# Antibody mutations against a Bacillota cation transporter

The target is a cation transporter from Bacillota, possibly a single domain of it.

Target sequence: MKKETLEVTGMTCAACAKAVERHVNKVPGVVSANVNLATERLTVEYDETAAGISDIYEAVKKAGYGIREIQKKGRLSYP

Starting antibody Fv, numbered sequentially along each chain: VH: EVKLLESGGGLVKPGGSLKLSCTASGITVSKIHMSWVRQIPEKRLEWVASIYVNGALVYPDSVAGRFTISRDNVRNILYLQMSSLRSEDTALYYCARLSDDDYWGQGTLVTVSS VL: DIVMTQAAFSNPVTLGTSASISCRSTKSLVQSDGKTFFYWYLQKPGQSPQLLIYQVSKRASGVPNRFSSSGSGTDFTLRISRVEAEDVGVYYCAQRHNYLFTFGGGTKLEIK

Backbone model:
Amino acid sequence: MKKETLEVTGMTCAACAKAVERHVNKVPGVVSANVNLATERLTVEYDETAAGISDIYEAVKKAGYGIREIQKKGRLSYP
Amino acid sequence: EVKLLESGGGLVKPGGSLKLSCTASGITVSKIHMSWVRQIPEKRLEWVASIYVNGALVYPDSVAGRFTISRDNVRNILYLQMSSLRSEDTALYYCARLSDDDYWGQGTLVTVSS
Amino acid sequence: DIVMTQAAFSNPVTLGTSASISCRSTKSLVQSDGKTFFYWYLQKPGQSPQLLIYQVSKRASGVPNRFSSSGSGTDFTLRISRVEAEDVGVYYCAQRHNYLFTFGGGTKLEIK
């Protein structure tokens, strides 16, 4: 199981947040998906043997919204 | 010890229906992703359905609309409801876990013939 | 639709030598996040299939380290060092893309 936090762009209302949650919660391998509209963040818990983070990106995109990277590390964490 | 036992196979005419069962022990079917895979008598493996823990259902186009995967979480049984059966559906049907670890039953034979 | 292609037979090998089995996909299996859901299965005579390799190169639990696998998006190779008689069977590659699994046609390992 893996837990990730993503920044979702373009959400302007509670209905937008619910749409993202619905689409992501339907992804095969996702256990939970919760949006905090105030911080524009999606927290998802998923089975990494059944899904990759790109599958979640595609679900957010299908809901009509964008993704921005949140976890930027310095160049040291890039091999 | 994990055991998967398929049942419900048999001879059926084209256009007919069958419901396959997979009785599981040593694992809980509601807590893992489960699949049905069939093997054509000459070697070919073909995946035909998956059910995910979150309830998502996935099928290939070859069986979409004809086959339905489901589970009974109380009895720990996985099902495959097959309808509108065709001769090309003739195969040995396994229930399986398809992941970083795997489990397979012994299969149940479905023959679709006039 | 992603088609997985294997030769029906390997080149025959002598017991104790190495064997290679190839698999090719019609499209790159590398997702934009770098994940590749690619698998090798072995079906021994009279048995159900069993997993050897997942995520291109990871050995499943209990699989000896004489089995290894590598790949570059569309081309994948399973290598078996020191082939034993118990390695006889049909080797299937498989992939998952958009949650759809497809299997190769299988390669029968032949011993001289």
């Amino acid at each position: 199981m893996k837990k990730e936090t993503l920044e979702v762009t373009g959400m302007t209302c509670a209905a937008c947040a619910k749409a993202v949650e619905r689409h992501v919660n339907k992804v095969p391998g996702v256990v939970s998906a919760n949006v905090n509209l105030a911080t524009e963040r999606l927290t998802v818990e998923y089975d990494e043997t059944a899904a990759g983070i790109s599958d979640i990106y595609e679900a957010v995109k299908k809901a009509g919204y964008g993704i921005r990277e949140i976890q930027k590390k310095g160049r040291l964490s890039y091999p | 010890e994990v055991k998967l036992l398929e049942s419900g196979g048999g001879l059926v005419k084209p256009g007919g229906s069958l419901k396959l069962s997979c009785t599981a022990s040593g694992i809980t079917v509601s807590k893992i992703h489960m699949s049905w895979v069939r093997q054509i008598p000459e070697k070919r493996l073909e995946w035909v359905a998956s059910i995910y823990v979150n309830g998502a259902l996935v099928y290939p186009d070859s069986v979409a609309g004809r086959f339905t995967i489901s589970r009974d979480n109380v009895r720990n049984i996985l099902y495959l409801q097959m309808s509108s059966l065709r001769s090309e559906d003739t195969a040995l049907y396994y229930c399986a876990r398809l992941s970083d670890d795997d489990y397979w039953g012994q299969g149940t034979l479905v023959t679709v013939s006039s | 639709d992603i088609v997985m292609t294997q030769a029906a037979f390997s080149n025959p090998v002598t017991l104790g030598t190495s064997a290679s089995i190839s698999c090719r996909s019609t499209k790159s299996l590398v997702q934009s996040d770098g994940k590749t859901f690619f698998y090798w299965y072995l079906q021994k005579p009279g048995q159900s299939p069993q997993l050897l390799i997942y995520q291109v190169s990871k050995r499943a639990s209990g699989v000896p380290n004489r089995f290894s696998s590598s790949g570059s998006g569309t081309d994948f190779t399973l290598r078996i060092s020191r082939v034993e008689a118990e390695d006889v069977g049909v080797y299937y590659c498989a992939q998952r893309h958009n949650y759809l699994f497809t299997f190769g046609g299988g390669t029968k390992l032949e011993i001289k």

All structures and binding outcomes here are computer predictions, not measurements.

## Light-chain Asp33 to Thr and Tyr99 to Asn

This mutant is predicted to perform far worse against the target than the parent sequence. In the parent, Asp33 in CDR-L1 hydrogen-bonds to the target's Ser54 and the backbone of Ile53 and Ser54, while Tyr99 in CDR-L3 touches target Pro28 and hydrogen-bonds to Asp55. The mutant cannot be placed reliably, so the cause is unresolved.

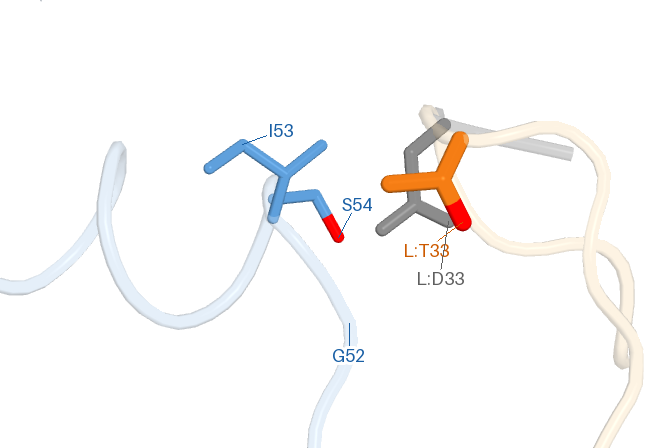
Light-chain Asp33 (gray) to Thr (orange), overlaid on the parent's pose, with target Gly52, Ile53 and Ser54 (blue). Dashes in these pictures mark polar contacts in a single prediction; only those that persist from model to model count as bonds in the text.

## Heavy-chain Val53 to Ile and light-chain Tyr99 to Phe

This mutant is expected to bind more strongly than the parent sequence. Phe99 gives up the hydrogen bond to target Asp55 but packs against Val27, Pro28, Ala51 and Asp55, suggesting that this largely nonpolar patch suits a plain ring. Ile53 in CDR-H2 grazes target Met1, Val31 and Asp47, where valine made no lasting contact. Both mutations are carried forward.

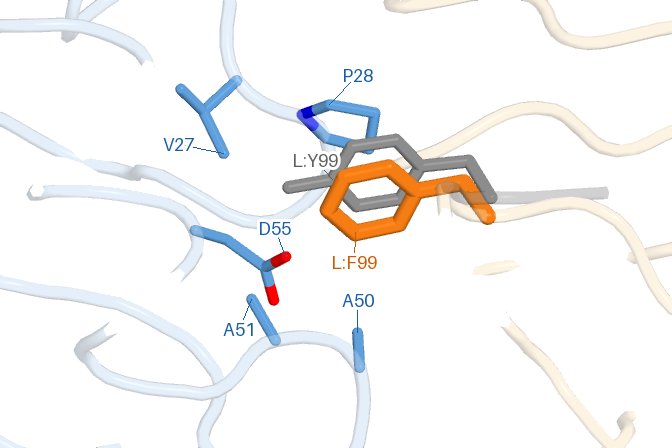
Light-chain Tyr99 to Phe, with target Val27, Pro28, Ala50, Ala51 and Asp55.

## Heavy-chain Asn54 to Tyr and light-chain Asp33 to Glu

With these mutations, the complex is predicted to form far less readily. Asn54 in CDR-H2 normally hydrogen-bonds to the backbone of target Asn25, Val27 and Val30, an arrangement a bulky ring is unlikely to reproduce. Glutamate keeps the charge of Asp33 but lengthens its reach. No dependable pose emerges to separate the effects.

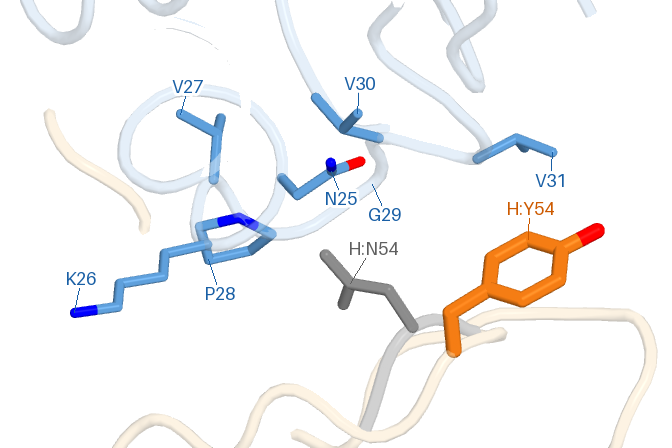
Heavy-chain Asn54 to Tyr, with target Asn25 through Val31.

## Heavy-chain Asn54 to Ile and light-chain Ser32 to Val

This mutant is computed to bind much worse. Ile54 rests on target Val31 but has no polar side-chain group to continue the backbone hydrogen bonds. Val32 gains packing on target Ser54 and Tyr78, while neighboring light-chain Asp33 loses its bonds to Ser54. The added nonpolar contact apparently cannot repay these losses.

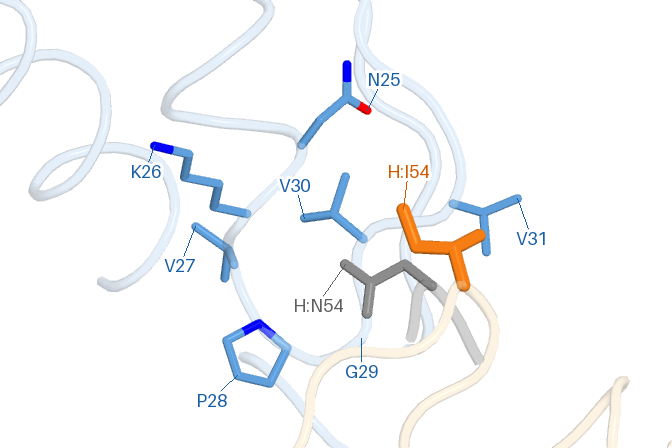
Heavy-chain Asn54 to Ile, with target Asn25 through Val31.

## Heavy-chain Asn54 to Asp and light-chain Arg96 to Lys

The predicted outcome for target engagement is a loss. Asp54 resembles asparagine in shape but cannot donate hydrogen bonds from its side chain, and it bonds only to the target's Gly29 backbone. In CDR-L3, Lys96 bonds to the backbone of target Thr49 and Ala50 but lacks arginine's salt bridge to Asp55. Either mutation could be responsible.

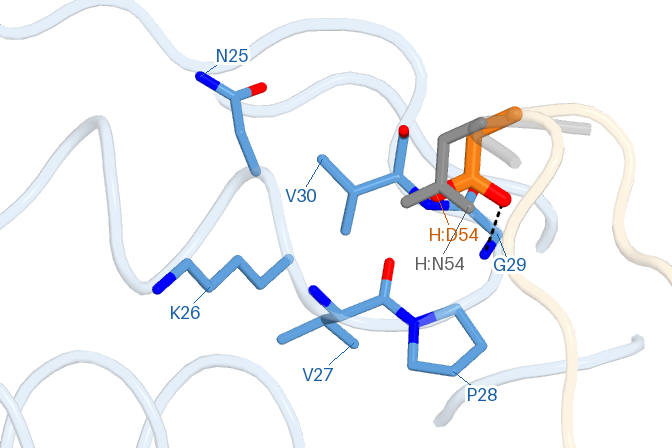
Heavy-chain Asn54 to Asp, with target Asn25 through Val30.

## Heavy-chain His33 to Asn and light-chain Phe37 to Leu

In the model, this mutant performs worse than the parent sequence. Asn33 in CDR-H1 exchanges histidine's packing on target Ala50 for a hydrogen bond to Asp47. Leu37 loses the contact that phenylalanine made with target Ala50 and Ala51. Uncovering these small nonpolar residues plausibly costs more than the new bond returns.

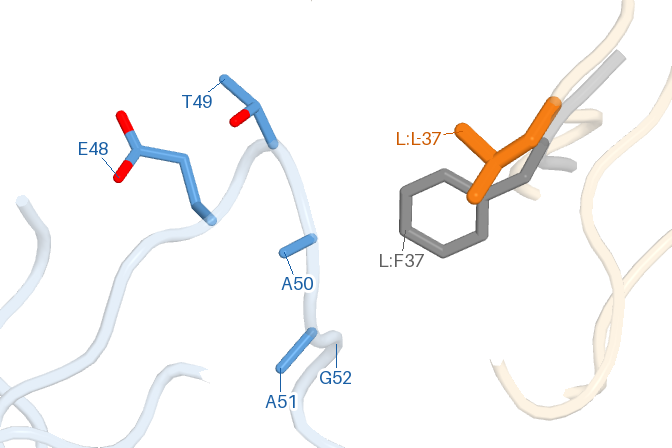
Light-chain Phe37 to Leu, with target Glu48 through Gly52.

## Heavy-chain His33 to Trp and light-chain Arg96 to Leu

Binding stronger than that of the parent sequence is expected for this mutant. Trp33 still covers target Ala50 and adds a hydrogen bond to Thr49. Leu96 also packs on Ala50, giving up arginine's bond to that residue's backbone and its salt bridge to target Asp55. Enclosing the alanine seems to outweigh the charge pair, although the individual contributions are unknown. Both mutations join the parent sequence.

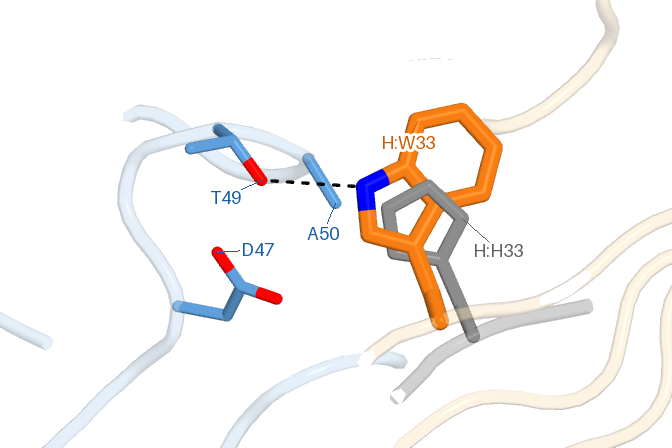
Heavy-chain His33 to Trp, with target Asp47, Thr49 and Ala50.

## Light-chain Lys35 to Leu and Phe99 to His

After these mutations, the modelled complex forms less readily. Leu35 forfeits lysine's hydrogen bond to the target's Glu48 backbone and only brushes Gly52. His99 bonds to the backbone of target Pro28 and Ala50, but its packing shrinks to Pro28 alone. Each side chain may be a poorer match for its site in polarity.

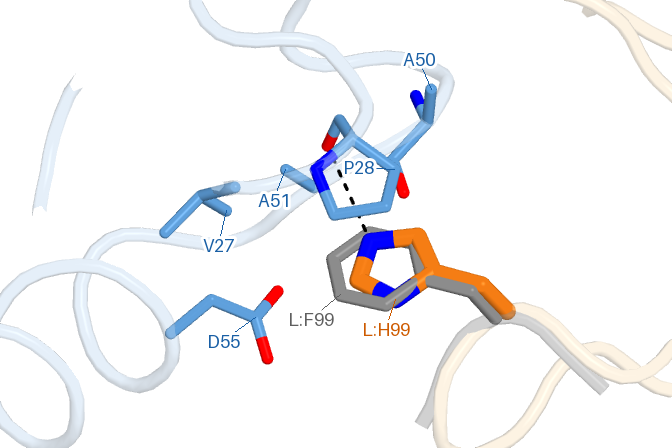
Light-chain Phe99 to His, with target Val27, Pro28, Ala50, Ala51 and Asp55.

## Heavy-chain Ser99 to Ala and Asp102 to Gly

This mutant is predicted to bind better. Direct contacts in CDR-H3 do not explain why: position 99 only skims target Thr49 before and after, and position 102 has no persistent contact. The effect may be indirect, since heavy-chain Trp33 gains a bond to the target's Thr49 backbone, and heavy-chain Ile53 and Asn54 gain packing on Gly29 and Pro28, respectively. Both mutations are kept.

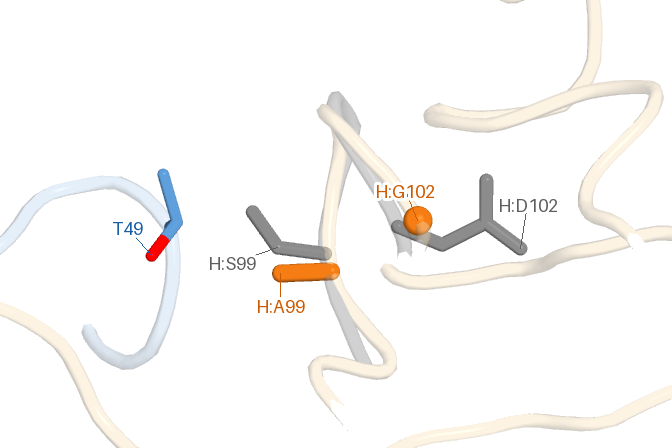
Heavy-chain Ser99 to Ala and Asp102 to Gly, with target Thr49.

## Light-chain Asp33 to Tyr and Lys35 to Arg

These mutations bring essentially no change in predicted engagement. Tyr33 trades aspartate's backbone hydrogen bonds for packing on target Ile53 and Tyr57. Arg35 preserves the bond to the target's Glu48 backbone and also lies against that residue. New packing may offset the lost bonds, but the parent sequence stays as it is.

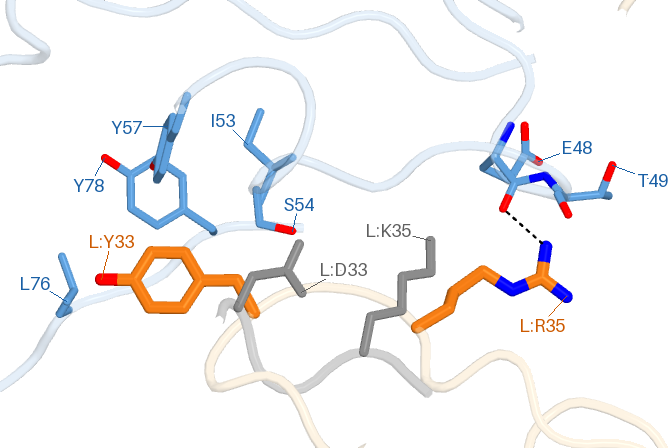
Light-chain Asp33 to Tyr and Lys35 to Arg, with target residues including Glu48, Ile53, Ser54 and Tyr57.

## Heavy-chain Tyr52 to Ala and light-chain Ser32 to Thr

Against the target, this mutant is computed to perform worse than the parent sequence. Tyr52 in CDR-H2 spans target Pro28 and Ala50, whereas alanine reaches only Pro28. Heavy-chain Trp33 also loses its bonds to target Thr49, so the tyrosine may help position it. Thr32, like serine, scarcely meets target Ser54, although light-chain Asp33 loses its bond to that residue's backbone.

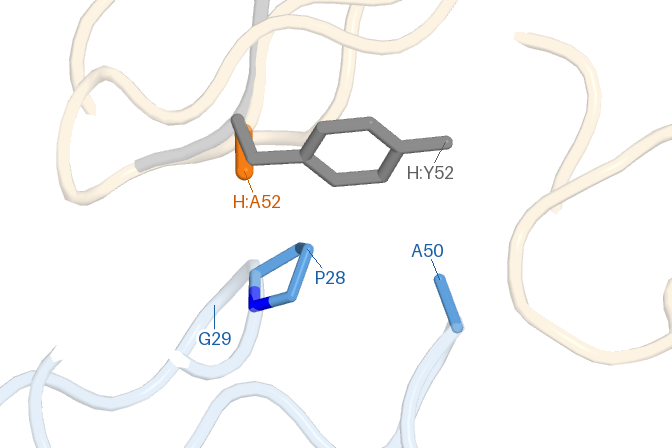
Heavy-chain Tyr52 to Ala, with target Pro28, Gly29 and Ala50.

## Heavy-chain Asn54 to Gln and light-chain Leu96 to Val

This mutant is expected to bind far more weakly than the parent sequence. The longer Gln54 keeps backbone bonds to target Val27, Gly29 and Val30, but loses the bond to Asn25 and the packing along Pro28 to Val30. The shorter Val96 no longer holds target Ala50. Both mutations conserve chemistry, suggesting that length matters at one or both sites.

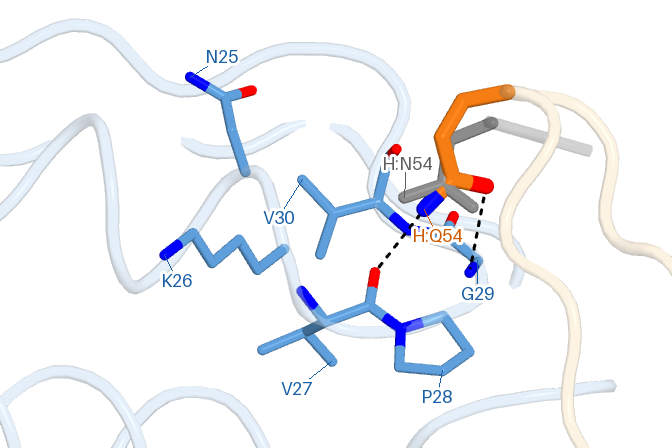
Heavy-chain Asn54 to Gln, with target Asn25 through Val30.

## Heavy-chain Asn54 to Arg and light-chain Phe99 to Ile

With this pair, the complex is expected to form much less readily. Arg54 hydrogen-bonds to target Asn25 and touches Val31, but abandons the backbone network. Ile99 retains only target Pro28 from the broad patch that phenylalanine covered, so nonpolar character alone may not suffice there.

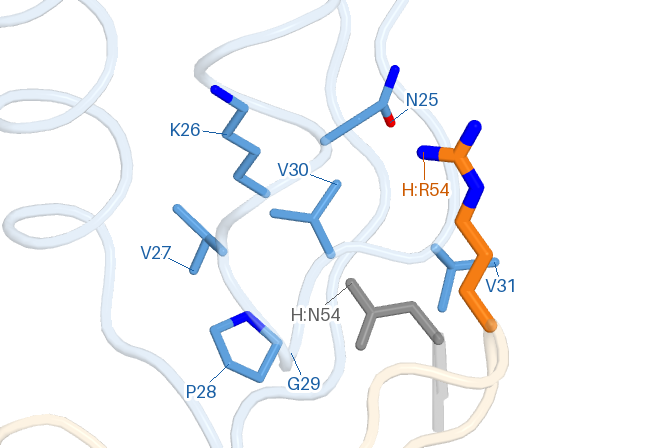
Heavy-chain Asn54 to Arg, with target Asn25 through Val31.

## Light-chain Ser32 to Pro and Phe37 to Met

This mutant is predicted to bind about as well as the parent sequence, which is retained. Pro32 sits more fully against target Ser54 than serine does. Met37 keeps target Thr49 but releases Ala50 and Ala51, and several heavy-chain contacts with Thr49 disappear. The contacts do not readily explain why these losses are tolerated.

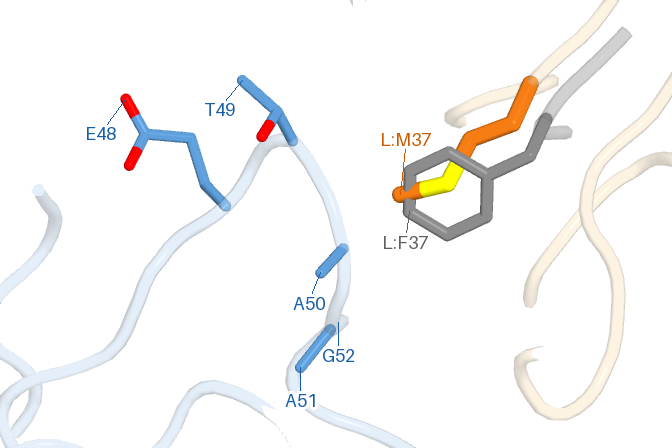
Light-chain Phe37 to Met, with target Glu48 through Gly52.

## Heavy-chain Tyr52 to Arg and light-chain Asp33 to Glu

The predicted result for engagement is a large loss. Arginine puts a charge where tyrosine covered the nonpolar target residues Pro28 and Ala50, and glutamate may fit poorly where aspartate bonded to the target's Ile53 and Ser54 backbone. With no trustworthy pose, both explanations remain conjecture.

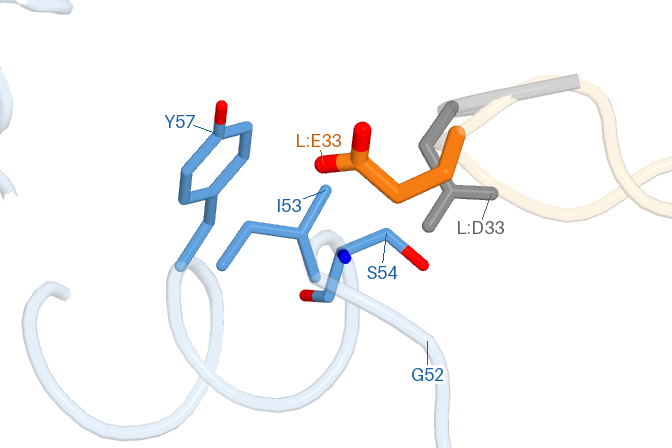
Light-chain Asp33 to Glu, overlaid on the parent's pose, with target Gly52, Ile53, Ser54 and Tyr57.

## The resulting design and the target's preferences

The best design carries heavy-chain Trp33, Ile53, Ala99 and Gly102 with light-chain Leu96 and Phe99. It is predicted to bind far better than the starting antibody, through a confidently modelled interface.

Final sequence: VH: EVKLLESGGGLVKPGGSLKLSCTASGITVSKIWMSWVRQIPEKRLEWVASIYINGALVYPDSVAGRFTISRDNVRNILYLQMSSLRSEDTALYYCARLADDGYWGQGTLVTVSS VL: DIVMTQAAFSNPVTLGTSASISCRSTKSLVQSDGKTFFYWYLQKPGQSPQLLIYQVSKRASGVPNRFSSSGSGTDFTLRISRVEAEDVGVYYCAQLHNFLFTFGGGTKLEIK

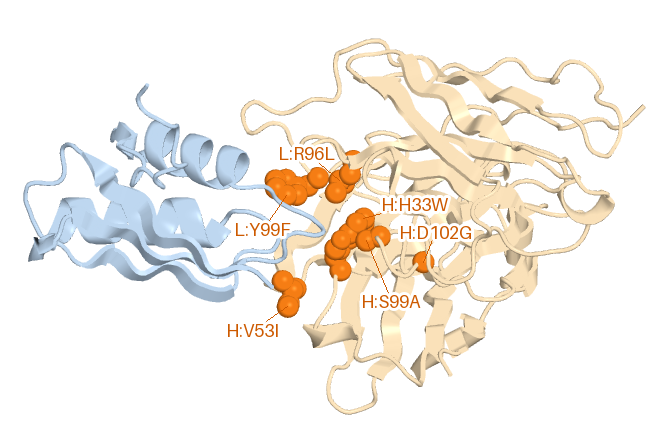
The final complex, with the target pale blue, the antibody pale orange and the mutated side chains as orange spheres.

The predictions favor aromatic and nonpolar cover over the target's Pro28, Ala50 and Ala51, supplied by heavy-chain Trp33 and Tyr52 and light-chain Phe37, Leu96 and Phe99. Polar bonds to target Asp55 appear dispensable when such packing replaces them. Smaller side chains at these positions generally accompany weaker predicted binding, although a mutant with light-chain Met37 holds level.

Around this center, the predictions favor well-fitted hydrogen-bonding groups. Heavy-chain Asn54 matches the target backbone from Asn25 to Val30, and every mutant replacing it fares worse, though each carries a second mutation. Heavy-chain Trp33 and Arg97 bond to target Thr49, light-chain Gln31 to Ser54, and light-chain Lys35 or Arg35 to the Glu48 backbone. Light-chain Asp33 suits the start of the target helix at Ile53 and Ser54, with tyrosine tolerated alongside Arg35.

On these predictions, a designer should avoid replacing heavy-chain Asn54, placing threonine or glutamate at light-chain position 33, and giving up aromatic contact with the target's proline and alanines for isolated polar bonds.